Scientist: The target is polyphosphate glucokinase from Actinomycetes, possibly just one domain of it. Where does our nanobody sit?

Target: MSPPALPRTLVVDSGGTGIKALVLDAHGRMITPRRRVATPYPCPTSVFLETVRSLAEPLGEYERASIGVPGVLRHGRVVHTPHFVTVAGPFTPADPQLVEQWRGFDVAAALSLVLGVPVRAVNDAEMAGCSVIAGRGFEVVITLGTGFGFAMFDGGHLLPKVEMSAHVFQKGETYDQRLGNVTRARIGRERWNARMVEAIDGLRRVFFWDHLYVGGGNARHLRVDLGPDVTTVPNIAGLLGGAALWREELEGHVGAGAP

Starting nanobody: EVQLVESGGGLVQPGGSLRLSCAASGVTFGVVSVGWFRQAPGKGREFVATHKTYRGTERTNYADSVKGRFTISRDNAGNSVYLQMNSLRAEDTAVYYCLFLISVGPYTPLLDLYWGQGTQVTVSS

In silico complex, binder last:
């Protein structure tokens, strides 16, 4: 007698420049290659839903889905999203009609009807964090890429999203401005590492985490000892965290049906 | 314009059955997909079931917690959805919401989501 098949997860990583998807098995291994399309602009919610449907269609079978969305989500609903509300993409003005459409939009519920499966929706740093946390104590995840991603977990449960990237770090500039990829390239590795030490030391004194994970593409440029409470995870990827988003500890906060 | 009306909720003993109904009015172009979510006291909204029609072929999906006990169905016109709930348990107590995914134009690529206002189901001895 064969045991029941373990669930396959469609994972969608939506960003300001592109939307990517693939299917993972229950162990987080890729069943399909990654597909990508350019993010459409303008991007009203109806266009976003169709874009995801079309991207997922050739990927075959899955029993559930995960989606990473830029900005802040609560209970699968968009509180804030920085790119899809703009007229022509990142660094263009927001369109007030798009802002109104996206405010409160239950992306998890909408996609569950589009895809025909249960959906969990979170920020991309939160989805990436699910693949690396131990699931005990107060754990913080920082992702270093274009900007400064931030996620918090307590006992393996996701805490409410904080947009740390937008908070002032130093000299009237935000964490994004002082630590983002453009600045890293401009100021060089040594100076950027010094800023990372200051940022982590400052955040340690505010959050008092039991453990910090630092990942993302720019984590490979860290050349300093950040302390015994910090693990560097250079190969963290939002798409590969999508199966882990379905752990039971995440049920209450991460999708349609979450508080 | 689009309005969803749920009905069929109520109080029932464990092991009992209820049938929920949800009717959509004001639909211009068509209903692509329908579903049910529920929200128990102090909890978030939980996926229950979906019914999707693709090129005349019906596809349904259920949360694991309700598989084998609940059945989603639609009328022939697709403007009403039903949830047959059998072998009800105390943990099924919740407000049940219907959802419709509706075309906003003459073809399916442009879609909007509509929620009902909810109907209470209470399973108690």
């Amino acid at each position: 007698m064969s045991p029941p098949a373990l669930p396959r997860t469609l994972v969608v990583d939506s960003g300001g420049t592109g939307i990517k998807a693939l299917v993972l098995d229950a162990h987080g291994r890729m069943i399909t290659p990654r597909r990508r399309v350019a993010t459409p602009y303008p991007c009203p919610t109806s266009v976003f839903l169709e874009t995801v449907r079309s991207l997922a269609e050739p990927l075959g079978e899955y029993e559930r889905a995960s989606i990473g969305v830029p900005g802040v989500l609560r209970h699968g609903r968009v509180v804030h999203t920085p790119h899809f509300v703009t007229v022509a993409g990142p660094f263009t003005p927001a369109d007030p009609q798009l802002v109104e459409q996206w405010r409160g939009f239950d992306v998890a519920a909408a996609l569950s009807l589009v895809l025909g499966v249960p959906v969990r929706a979170v920020n991309d740093a939160e989805m990436a964090g699910c693949s690396v946390i131990a699931g005990r104590g107060f754990e913080v995840v920082i992702t270093l890429g274009t900007g400064f991603g931030f996620a918090m977990f307590d006992g393996g449960h996701l805490l409410p999203k904080v947009e740390m990237s937008a908070h002032v770090f130093q000299k009237g500039e935000t964490y994004d401005q002082r630590l983002g990829n453009v600045t890293r390239a401009r100021i060089g590795r040594e100076r950027w590492n010094a800023r990372m030490v200051e940022a982590i030391d400052g955040l340690r004194r505010v959050f008092f985490w039991d453990h910090l994970y630092v990942g993302g593409g720019n984590a490979r440029h860290l050349r300093v000892d950040l302390g015994p409470d910090v693990t560097t995870v250079p190969n963290i990827a939002g798409l590969l965290g999508g199966a882990a988003l379905w752990r039971e500890e995440l049920e209450g906060h991460v999708g349609a049906g979450a508080p | 314009e689009v309005q969803l009306v749920e009905s069929g909720g109520g109080l029932v003993q464990p092991g009992g059955s209820l049938r929920l109904s949800c009717a959509a009015s004001g639909v211009t172009f068509g209903v692509v997909s329908v579903g049910w979510f529920r929200q128990a006291p102090g909890k978030g909204r939980e996926f229950v079931a979906t019914h999707k029609t693709y090129r005349g072929t019906e596809r349904t999906n259920y949360a694991d917690s309700v598989k084998g006990r609940f059945t989603i169905s639609r009328d022939n016109a697709g403007n009403s959805v039903y949830l047959q709930m059998n072998s009800l348990r105390a943990e099924d107590t919740a407000v049940y919401y219907c959802l419709f995914l509706i075309s906003v134009g003459p073809y399916t690529p442009l879609l909007d989501l509509y929620w009902g206002q909810g109907t209470q189901v209470t399973v108690s001895s």

Colleague: Against helical surfaces around target S46 to E57 and A109 to L115, and the loop from G116 to P118. Numbering is sequential along each chain, not an antibody scheme. All structures and effects here come from computation rather than experiment.

Scientist: The first step is L to F at position 111, in the binder's CDR3. What happens?

Colleague: Computed binding stays about level. Leucine only grazes target S46, L49 and V114, whereas the larger ring rests against L49, R53 and V114. The closer contact brings no evident benefit, so the starting design remains the running best.

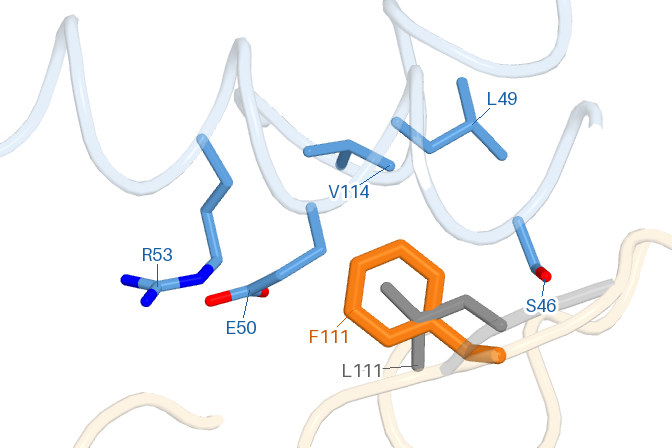
L to F at 111, with the old side chain gray, the new one orange, and target S46, L49, E50, R53 and V114 blue. Here and below, any dashes link polar atoms that lie close in one sampled model; only those that persist from model to model count as bonds in the text.

Scientist: What about P to A at 106, also in CDR3?

Colleague: There is no real predicted gain or loss. Neither residue holds a steady contact with the target, and the loop seems not to need proline's rigidity.

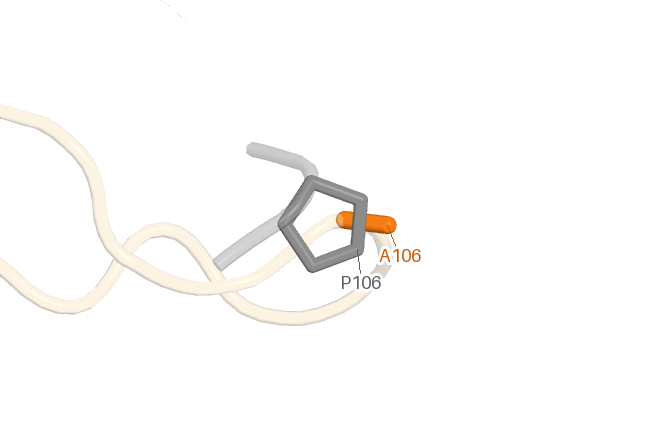
P to A at 106, with no target residue close enough to draw.

Scientist: And Y to F at 54, in CDR2?

Colleague: The modelled interaction is about as strong as before. Removing the hydroxyl costs the hydrogen bond to target E57 and leaves the ring without a steady partner, which suggests that bond contributes little.

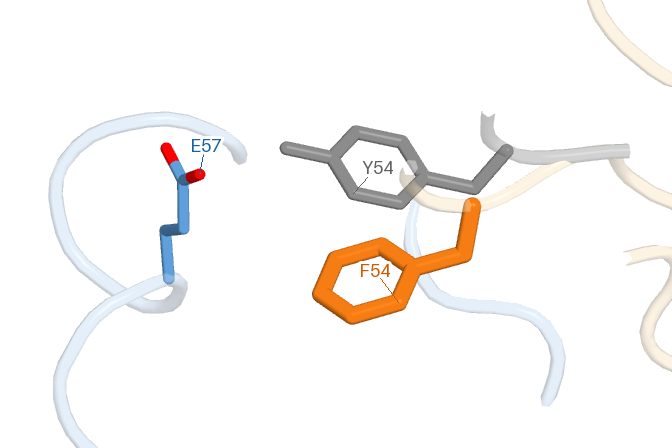
Y to F at 54, beside target E57.

Scientist: Back in CDR3, what does T to I at 108 do?

Colleague: It is expected to leave affinity much the same. Neither side chain engages the target consistently, so the added hydrophobic surface has nothing to cover.

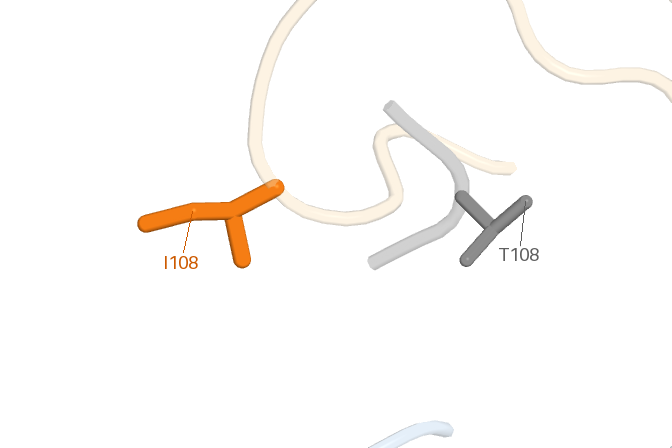
T to I at 108, with the old binder laid onto the new pose and no target residue near enough to show.

Scientist: Next is F to Y at 100, in the same loop.

Colleague: Computed binding hardly moves. Both rings merely brush target L113, and the hydroxyl finds no partner on the target.

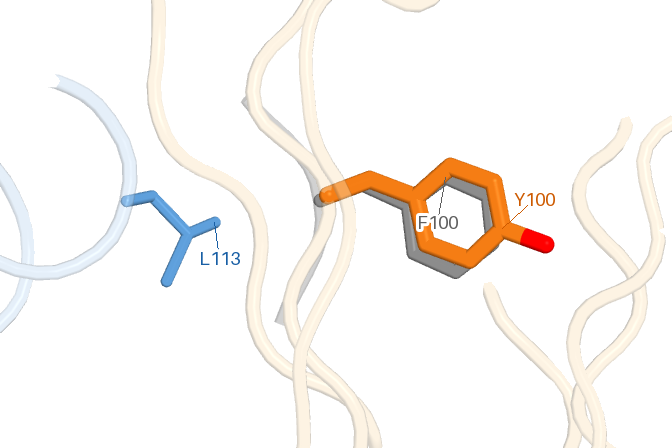
F to Y at 100, near target L113.

Scientist: How does T to I at 50, in CDR2, fare?

Colleague: That is a large predicted loss, so threonine stays. It lies against target L113 and hydrogen-bonds to the backbone of G116. Isoleucine touches S112, L113 and G116 but has no hydroxyl to make that bond. Binder F47 also loses target S112 and V117, and binder R45 its salt bridge to target D106. Probably the extra bulk disturbs a close fit while leaving a backbone group unpaired.

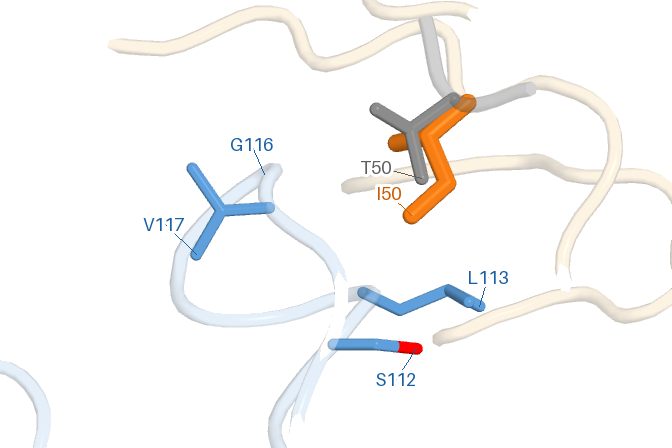
T to I at 50, among target S112, L113, G116 and V117.

Scientist: What about G to S at 105, in CDR3?

Colleague: Predicted binding is essentially unchanged, and neither residue has a lasting target contact. Binder R45's salt bridge disappears here too, so its loss alone is unlikely to explain the previous step.

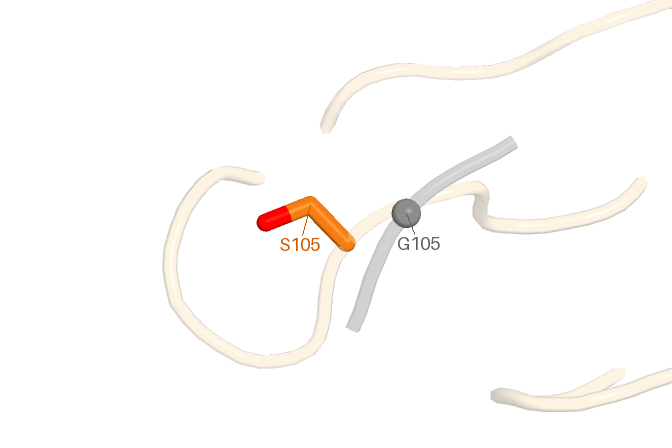
G to S at 105, with no target residue within drawing range.

Scientist: And L to Y at 110, further along that loop?

Colleague: The modelled interaction holds roughly steady. Leucine leans on target S46, and tyrosine reaches P44 as well. The backbone of binder P109 gains a hydrogen bond to S46, but binder L101 lets go of target V114, so the changes may cancel.

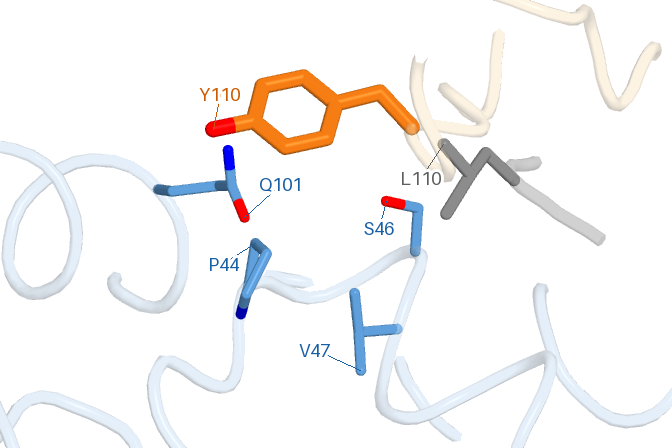
L to Y at 110, with target P44, S46, V47 and Q101.

Scientist: Moving to CDR1, what does V to I at 34 do?

Colleague: Expected affinity is about the same. With or without the extra carbon, the residue only skims target L113.

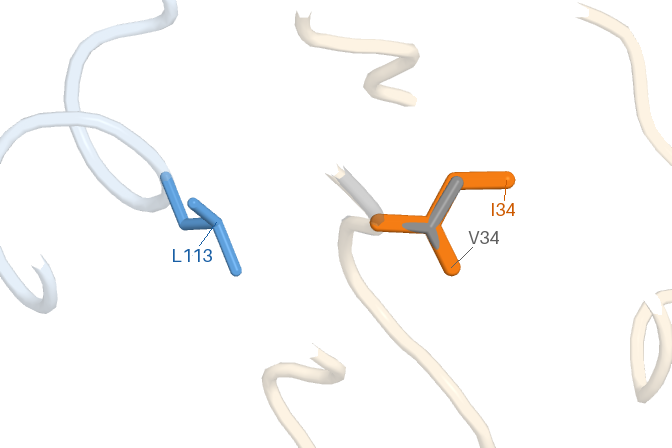
V to I at 34, near target L113.

Scientist: What if position 100 goes from F to W?

Colleague: No appreciable change is predicted. Tryptophan makes only glancing contact with target L113, like phenylalanine and tyrosine, so the choice of ring seems unimportant.

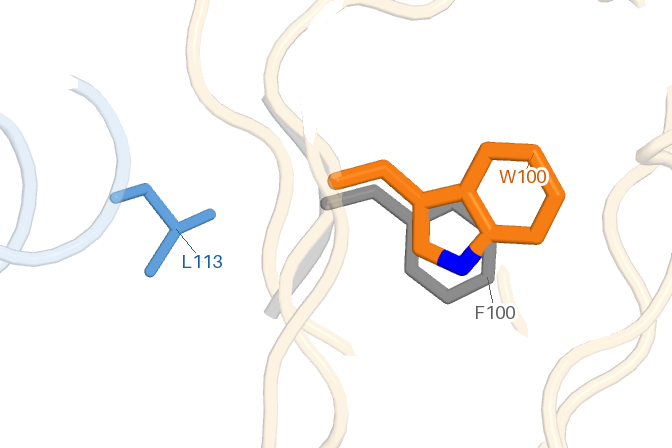
F to W at 100, near target L113.

Scientist: Next door, how about L to Y at 101?

Colleague: Computed binding goes down. Leucine covers target L113 and V114, a hydrophobic pair. Tyrosine keeps V114 and reaches L49 but gives up L113, and binder T50 loses its bond to the target G116 backbone. The long, flat ring may fit less well than a branched side chain.

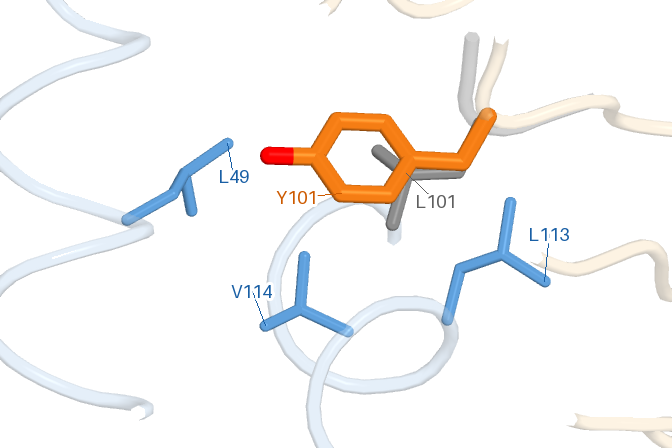
L to Y at 101, with target L49, L113 and V114.

Scientist: And L to Q at that position?

Colleague: This substitution is also predicted to impair binding. Glutamine keeps target L113 but loses V114, and binder S33 no longer hydrogen-bonds to the target L113 backbone. A polar amide probably suits this oily spot poorly. Both replacements abandon half of the pair leucine covers, and the starting design is still the running best.

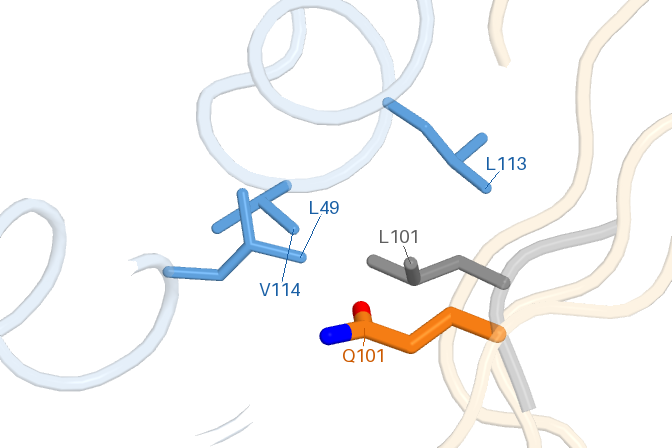
Target L49, L113 and V114 around the L to Q substitution at 101.

Scientist: What does V to Y at 32, in CDR1, do?

Colleague: It is expected to enhance affinity, and becomes the running best. Valine has no steady target contact, while tyrosine reaches V114, plausibly burying more of that hydrophobic patch. Binder L110 also picks up target E50, although binder S33 no longer nestles against target L113.

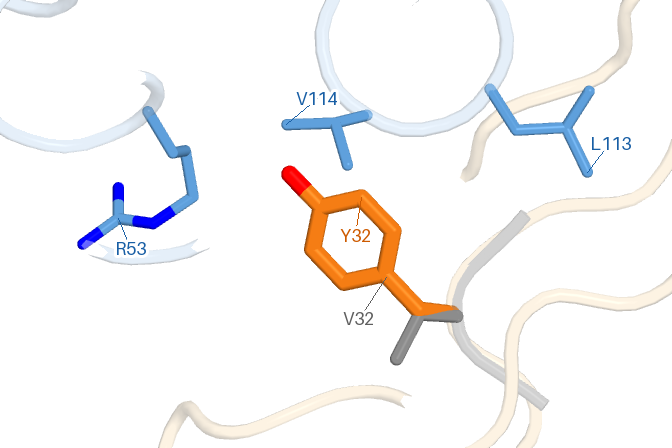
V to Y at 32, with target R53, L113 and V114.

Scientist: With Y32 in place, what about L to G at 110?

Colleague: The modelled interaction gets stronger, making this the running best. Leucine now presses on target S46, V47 and E50, which glycine scarcely touches. However, neighbouring binder L111 gains a backbone-to-backbone hydrogen bond with target S46 and settles against L49. Since tyrosine was tolerated earlier, simple crowding is a doubtful explanation. Glycine's flexibility may instead let the loop seat itself better.

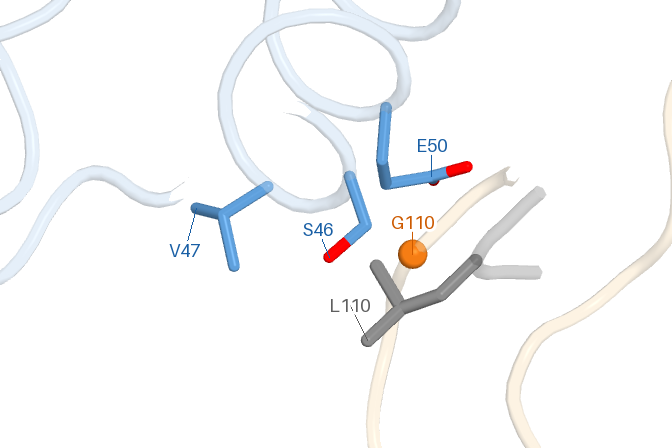
L to G at 110, beside target S46, V47 and E50.

Scientist: Which design comes out best overall?

Colleague: The one carrying Y32 and G110, a predicted gain over the start, with a confidently modelled interface.

Final nanobody: EVQLVESGGGLVQPGGSLRLSCAASGVTFGVYSVGWFRQAPGKGREFVATHKTYRGTERTNYADSVKGRFTISRDNAGNSVYLQMNSLRAEDTAVYYCLFLISVGPYTPGLDLYWGQGTQVTVSS

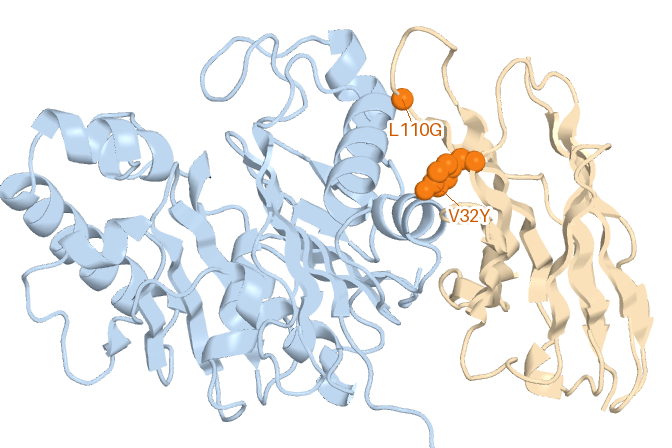
The final complex, with the target pale blue, the binder pale orange and the changed side chains as orange spheres.

Scientist: So what does this target want from a binder?

Colleague: The predictions favor hydrophobic cover over target L113 and V114, from binder L99, a branched L101 and an aromatic Y32. Framework F37, F47 and W115 extend that cover around target A109, V117 and P118, though they go untested.

They also favor hydrogen bonds to the target's backbone from L113 to G116, supplied by binder S33, T50, K52 and N61. Position 50 appears to need a small hydroxyl-bearing side chain, and glycine at 110 seems to help binder L111 meet target S46 and L49.

They argue against isoleucine at binder position 50 and tyrosine or glutamine at 101, and offer little reward for changing residues that barely reach the target unless the new side chain finds a useful partner.